Client: Which surface of this MarR family protein does my minibinder cover?

The target is: MSNLTQEWLNRTREQKKNLELLETRLIEESNITLNEYYVLYFLNISEEKEMRLNDLQLEIGLSQSAMSRMISRMENKNCSLIERHCCMTDRRGIYIGITKSGFLKLKSSQKIVDSIVRKFLN

The starting binder is: PPSGRFHLENFTDEDFRRFLRALRARLARAGGPEARQARNEIETAREINRDARPARAARRRRQ

Predicted complex (target, then binder):
Amino acid sequence: MSNLTQEWLNRTREQKKNLELLETRLIEESNITLNEYYVLYFLNISEEKEMRLNDLQLEIGLSQSAMSRMISRMENKNCSLIERHCCMTDRRGIYIGITKSGFLKLKSSQKIVDSIVRKFLN
Amino acid sequence: PPSGRFHLENFTDEDFRRFLRALRARLARAGGPEARQARNEIETAREINRDARPARAARRRRQ
Repeated sequence: MSNLTQEWLNRTREQKKNLELLETRLIEESNITLNEYYVLYFLNISEEKEMRLNDLQLEIGLSQSAMSRMISRMENKNCSLIERHCCMTDRRGIYIGITKSGFLKLKSSQKIVDSIVRKFLN
Repeated sequence: PPSGRFHLENFTDEDFRRFLRALRARLARAGGPEARQARNEIETAREINRDARPARAARRRRQ
């Protein structure tokens, strides 16, 4: 007998476990959360190594308040991973850019992420 | 075009030395996962510096 709720639970439990494992390892070994890793990832793949805060928020999918707190935390680490600035031609926009420390953190964290995600995507 | 905050060619030998000093100090104090983090970051910094040197040379030739 097929039970759609049970099938849904079986699929989503594995995904939830995988995300929890990934974030636990990332925090332990790199001292950033998964969303912080995504911020660095999106900034790095952008053409200019920077994004409008609002565009970045859309990609991450956090509330405005959660996003604001995360950005402030990433700026205020002992070595700032990101920096905000005002574009000289668009004074209404706040832009977030990746720093040299952020790039190092991204690359070292990416090794951790790749090793774990490779198992999930096989 | 607006410049990003980081391009590989802007990573200098001084940046590398600064990162390496900080990372080695962390490794000396660390155990377990923190030590593994510091070792991974040291290796990553070396890779970045290795890639940055030719990128800087190429930029200077364009100038």

Consultant: Mainly the target's lysine-rich helix from Lys100 to Lys111, which also presents hydrophobic Phe103 and Leu104. Both binder helices meet it, while the binder's opening loop reaches target strand residues His85 and Ile98. All structures and outcomes here are computed predictions, not measurements.

Client: Binder Glu41 forms a salt bridge with target Lys105. How does Glu41→Ser alter recognition?

Consultant: Predicted recognition worsens sharply, and no reliable binding arrangement emerges. Serine is short and uncharged, so losing the bridge is the likely cause.

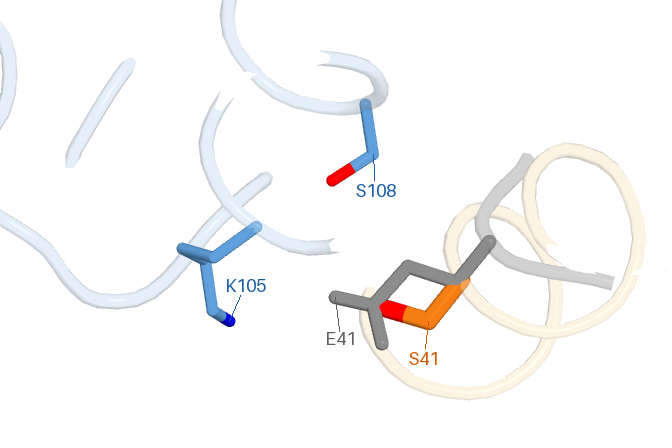
Glu41→Ser, with the old side chain gray, the new one orange, and target Lys105 and Ser108 blue. Here and below, any dashes link polar atoms that lie close in one sampled model; the text follows the consensus of the predictions, so the two can differ.

Client: Binder Arg5 hydrogen-bonds to target His85, Asn10's backbone to target Lys100, and Glu41 pairs with target Lys105. True or false: Arg5→Gln/Asn10→Asp/Glu41→Arg costs binding.

Consultant: True, the predicted loss is large, and the binder's placement becomes uncertain. Arg41 may repel target Lys105, though the other substitutions could contribute.

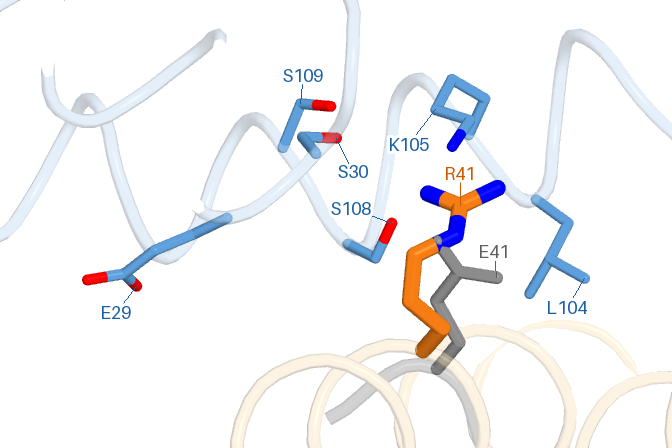
Glu41→Arg, overlaid on the earlier pose, near target Leu104, Lys105 and Ser108.

Client: Binder Pro1 has no lasting contact, Asp15 pairs with target Lys100, and Thr44 rests against target Leu104, Lys107 and Ser108 while hydrogen-bonding to Lys111. Does Pro1→Tyr/Asp15→Tyr/Thr44→Asn improve binding, or is it a liability?

Consultant: It's a serious predicted liability, leaving no dependable model of the complex. Losing the acid or threonine's compact fit could explain it, but their effects aren't separated.

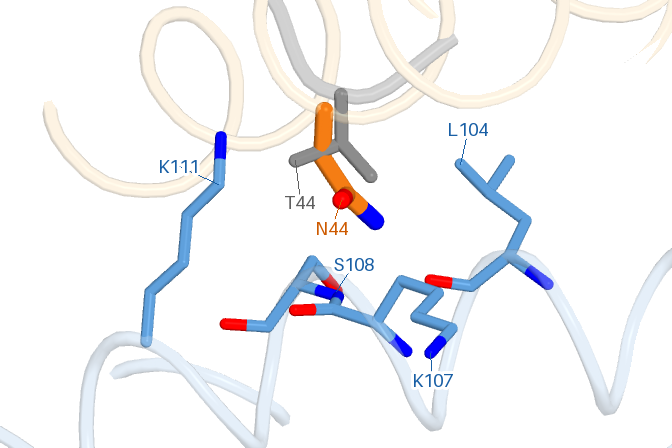
Thr44→Asn, overlaid on the earlier pose, near target Leu104, Lys107, Ser108 and Lys111.

Client: Binder Ile48 sits against target Phe103 and Leu104. With Ile48→Phe, should we expect improvement?

Consultant: No, expect a steep decline, with no convincing placement. Both side chains are hydrophobic, so shape probably matters: a rigid ring may not fit where branched isoleucine does.

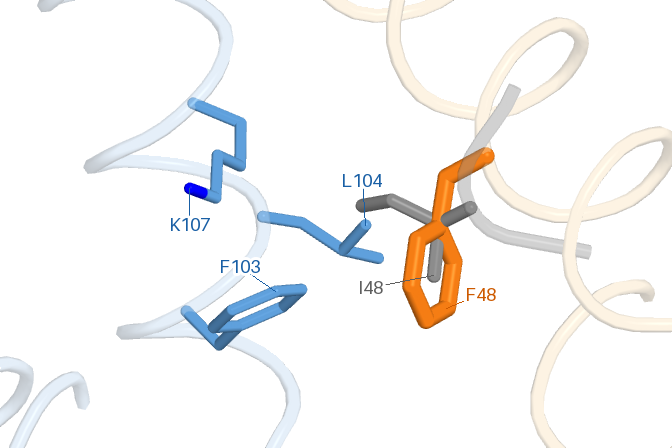
Ile48→Phe beside target Phe103, Leu104 and Lys107.

Client: Leu23, in the binder's first helix, grazes target Leu104. How does Leu23→Tyr alter recognition?

Consultant: Predicted recognition worsens. Tyr23 settles against target Leu104, but binder Thr44 loses its contact there. The larger ring may gain packing at another residue's expense.

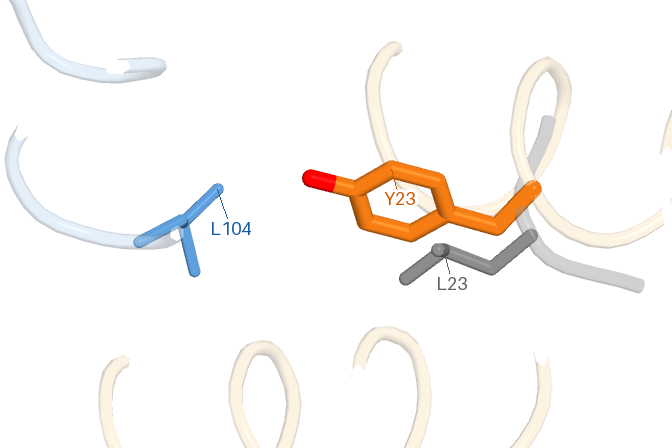
Leu23→Tyr beside target Leu104.

Client: Arg46, in the binder's second helix, has no consistent target contact. True or false: Arg46→Tyr costs binding.

Consultant: False; it gains predicted binding, and this candidate becomes the best design so far. Tyr46 has no steady partner on the target either, so contacts don't explain the gain.

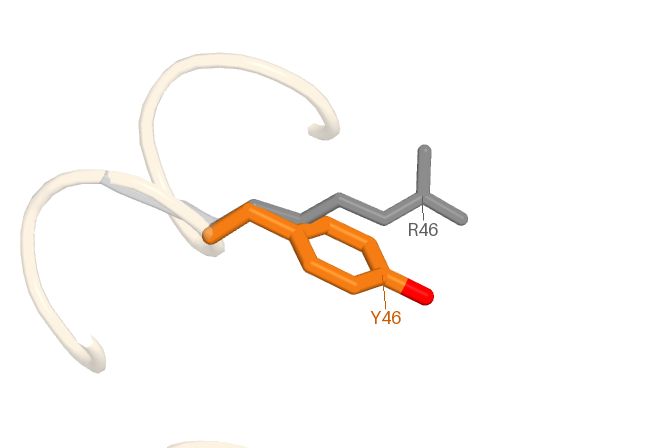
Arg46→Tyr, with no target residue close enough to show.

Client: Binder Phe6 meets target Ile98, Lys100 and Phe103; Phe19 meets target Lys100, Ser101 and Leu104; Glu41 pairs with target Lys105. With Tyr46 kept, is Phe6→Gln/Phe19→Gln/Glu41→Trp an improvement or a liability?

Consultant: A major predicted liability, with no trustworthy binding geometry. Removing aromatic packing and a salt bridge together probably strips away too much support.

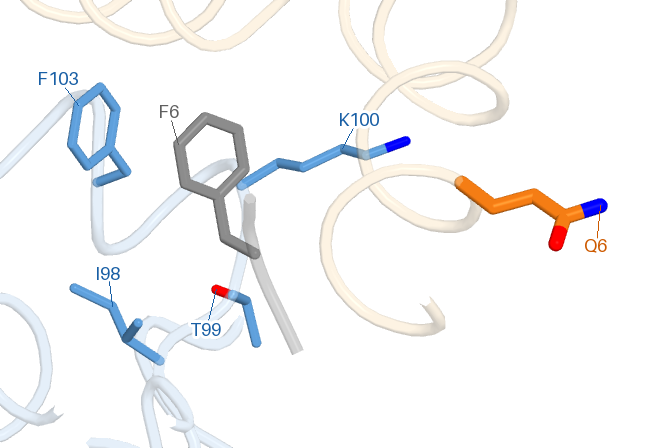
Phe6→Gln, overlaid on the earlier pose, near target Ile98, Lys100 and Phe103.

Client: In the binder's second helix, Ala45 brushes target Leu104, while Pro54 and Ala57 lack stable contacts. Should we expect improvement from Ala45→Leu/Pro54→Glu/Ala57→Glu?

Consultant: Yes, improvement is expected, and all three join Tyr46 in the best design so far. Leu45 still only brushes Leu104. Elsewhere, binder Pro2 and Leu8 gain contact with target Glu50 and Phe103 respectively, while binder Arg36 loses its packing and salt bridge with target Glu29. Replacing proline may steady the helix, but no substitution can be credited alone.

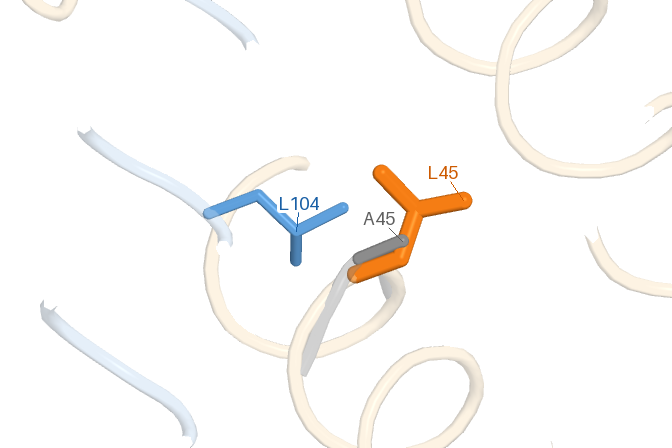
Ala45→Leu beside target Leu104.

Client: Arg24, in that binder's first helix, has no regular target partner. How does Arg24→Glu alter recognition?

Consultant: Predicted recognition is essentially unchanged, and Arg24 stays. Glutamate finds no partner either, which may explain why reversing the charge is tolerated.

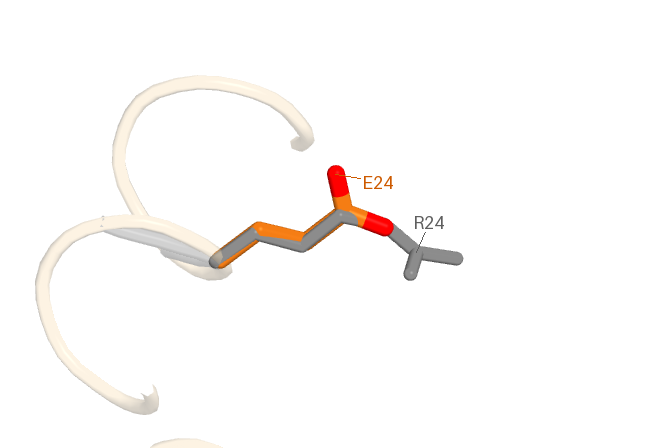
Arg24→Glu, with no target residue close enough to show.

Client: Binder Asp15 pairs with target Lys100, Phe19 lies against target Lys100 and Ser101, and Arg39 has no lasting contact. True or false: Asp15→Glu/Phe19→Leu/Arg39→Tyr costs binding.

Consultant: True, much predicted binding is lost. Glu15 touches Lys100 without the salt bridge, Leu19 only skims Ser101, and Tyr39 stays unengaged. Binder Asn10 also loses its backbone hydrogen bond to Lys100. Holding this lysine seems to take precise geometry as well as charge.

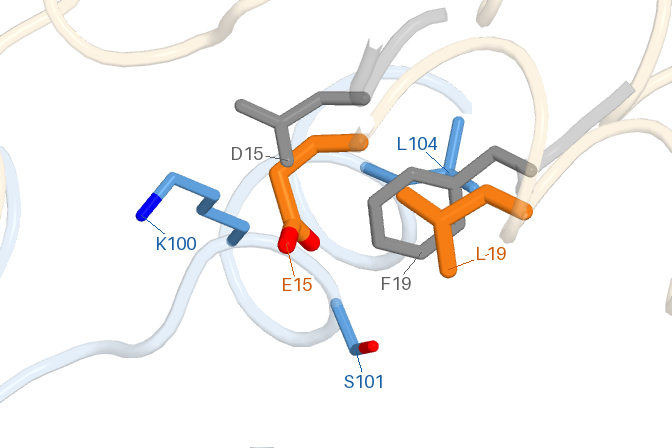
Asp15→Glu/Phe19→Leu near target Lys100, Ser101 and Leu104.

Client: In the binder's loop, Ser3 and Gly4 lack steady contacts, while Phe11 leans on target Lys100. Does Ser3→Lys/Gly4→Lys/Phe11→Asp help, or is it a liability?

Consultant: It's a severe predicted liability, and the binder cannot be placed reliably. Losing the ring against lysine's hydrocarbon stem, or glycine's flexibility, could be responsible.

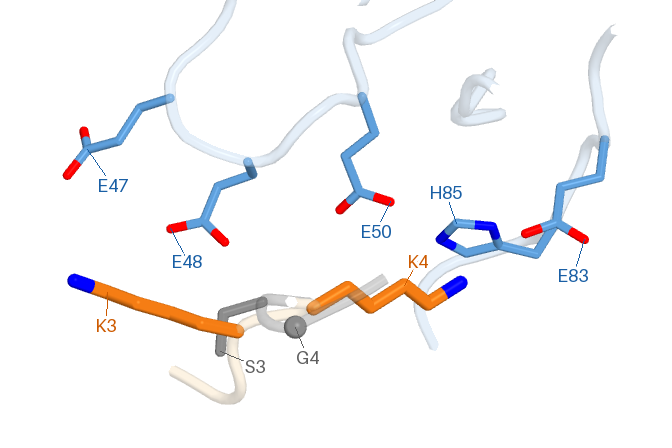
Ser3→Lys/Gly4→Lys near target Glu50, Glu83 and His85.

Client: Binder Asn10's backbone bonds to target Lys100; Asp51 and Ala55, in the second helix, have no stable contacts. Should we expect improvement from Asn10→Asp/Asp51→Glu/Ala55→Leu?

Consultant: No, expect a decline. Asp10 scarcely reaches Lys100, the hydrogen bond is gone, and Glu51 and Leu55 remain unengaged. The loop may shift despite the attractive charge, though Asp10's effect isn't isolated.

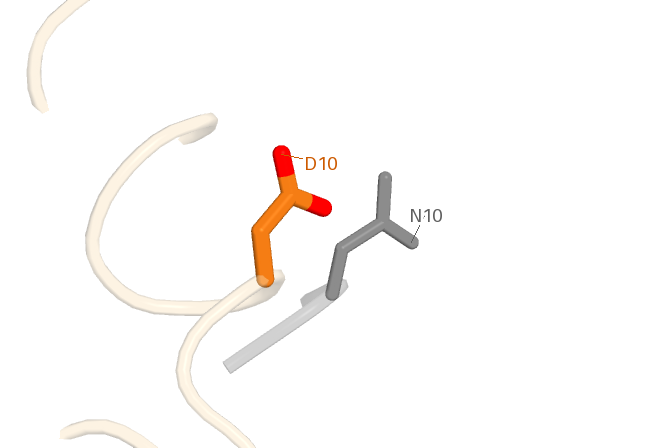
Asn10→Asp, with no target residue close enough to show.

Client: Binder Pro1 lacks a steady partner, Pro2 touches target Glu50, and Phe6 nestles among target Lys49, Ile98, Lys100 and Phe103. How does Pro1→Ile/Pro2→Lys/Phe6→Trp alter recognition?

Consultant: Predicted recognition is about the same, so this candidate isn't kept. Ile1 and Lys2 make no lasting contact. Trp6 keeps the packing with Ile98 and Phe103 and hydrogen-bonds to Ile98's backbone, perhaps offsetting the lost contacts.

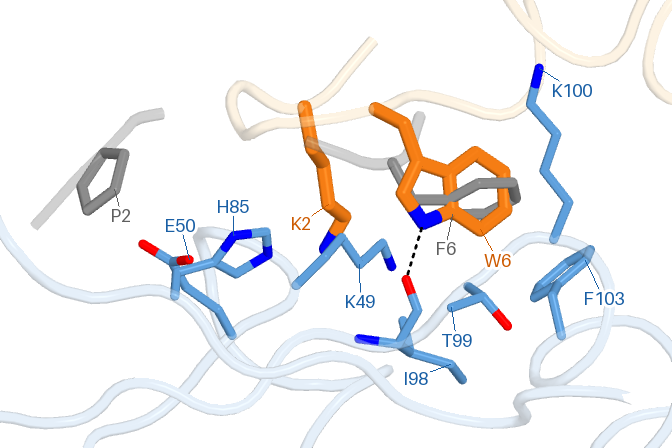
Pro2→Lys/Phe6→Trp near target Lys49, Glu50, Ile98 and Phe103.

Client: Binder Phe6 occupies that same patch, Phe19 meets target Lys100 and Ser101, and Leu45 grazes target Leu104. True or false: Phe6→Met/Phe19→Trp/Leu45→Tyr costs binding.

Consultant: True, predicted binding falls heavily, with no credible docked arrangement. Losing the ring at 6 or crowding at 19 and 45 might each spoil the fit.

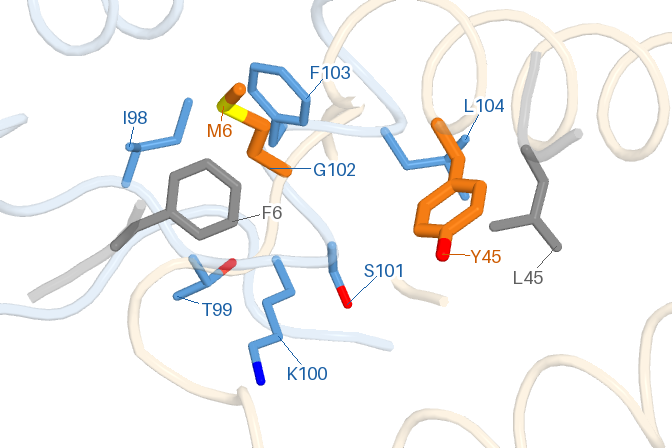
Phe6→Met/Leu45→Tyr, overlaid on the earlier pose, near target Ile98, Lys100, Phe103 and Leu104.

Client: Binder Pro1 has no consistent target contact. Is Pro1→Ile alone an improvement or a liability?

Consultant: Neither; it's predicted to be neutral, and proline stays. Isoleucine doesn't engage the target either, so this chain end probably contributes little.

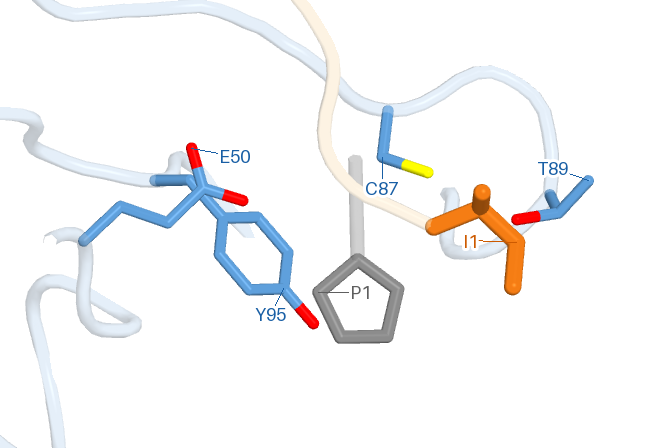
Pro1→Ile with target Glu50, Cys87, Thr89 and Tyr95.

Client: Binder Leu23 lightly touches target Leu104. With Leu23→Met, should we expect improvement?

Consultant: No, expect a decline. Like tyrosine, methionine makes fuller contact with Leu104 yet fares worse. Leucine may better support the packing of the binder's own helices.

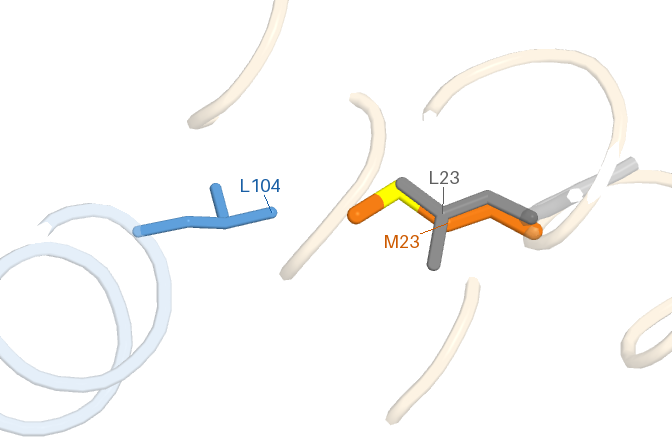
Leu23→Met beside target Leu104.

Client: Which design is best overall?

Consultant: The one carrying Ala45→Leu/Arg46→Tyr/Pro54→Glu/Ala57→Glu. It is predicted to be far better than the start, with a confidently modelled interface.

Its sequence is: PPSGRFHLENFTDEDFRRFLRALRARLARAGGPEARQARNEIETLYEINRDAREAREARRRRQ

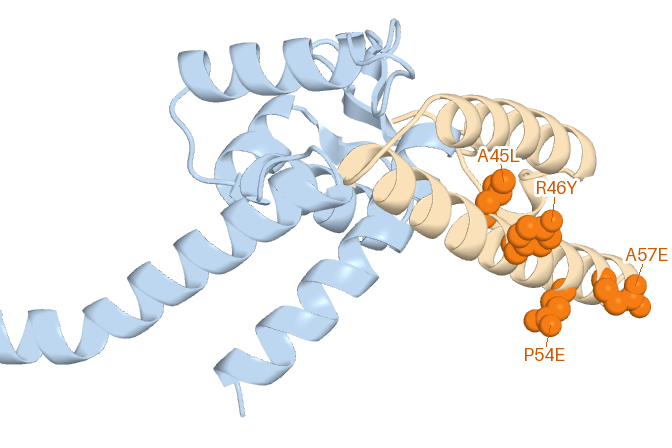
The final complex, with the target pale blue, the binder pale orange and the substituted side chains as orange spheres.

Client: What does this target want from a binder?

Consultant: The predictions favor acids facing its lysines: binder Asp15, Glu41 and Glu47 pair with target Lys100, Lys105 and Lys111 respectively, with Glu41 the best supported. They favor aromatic rings at binder positions 6, 11 and 19 around target Lys100, along with Asn10's backbone bond, though that evidence comes from combined substitutions. Compact, branched Thr44 and Ile48 suit the patch around target Leu104, and binder Arg5 links target Glu50 and His85.

The predicted gains come from second-helix positions with little direct contact, so keep Tyr46 and the Leu45, Glu54 and Glu57 combination. Avoid removing the binder's acid at 41, putting phenylalanine at 48, or trading Leu23 for a longer side chain merely to add contact.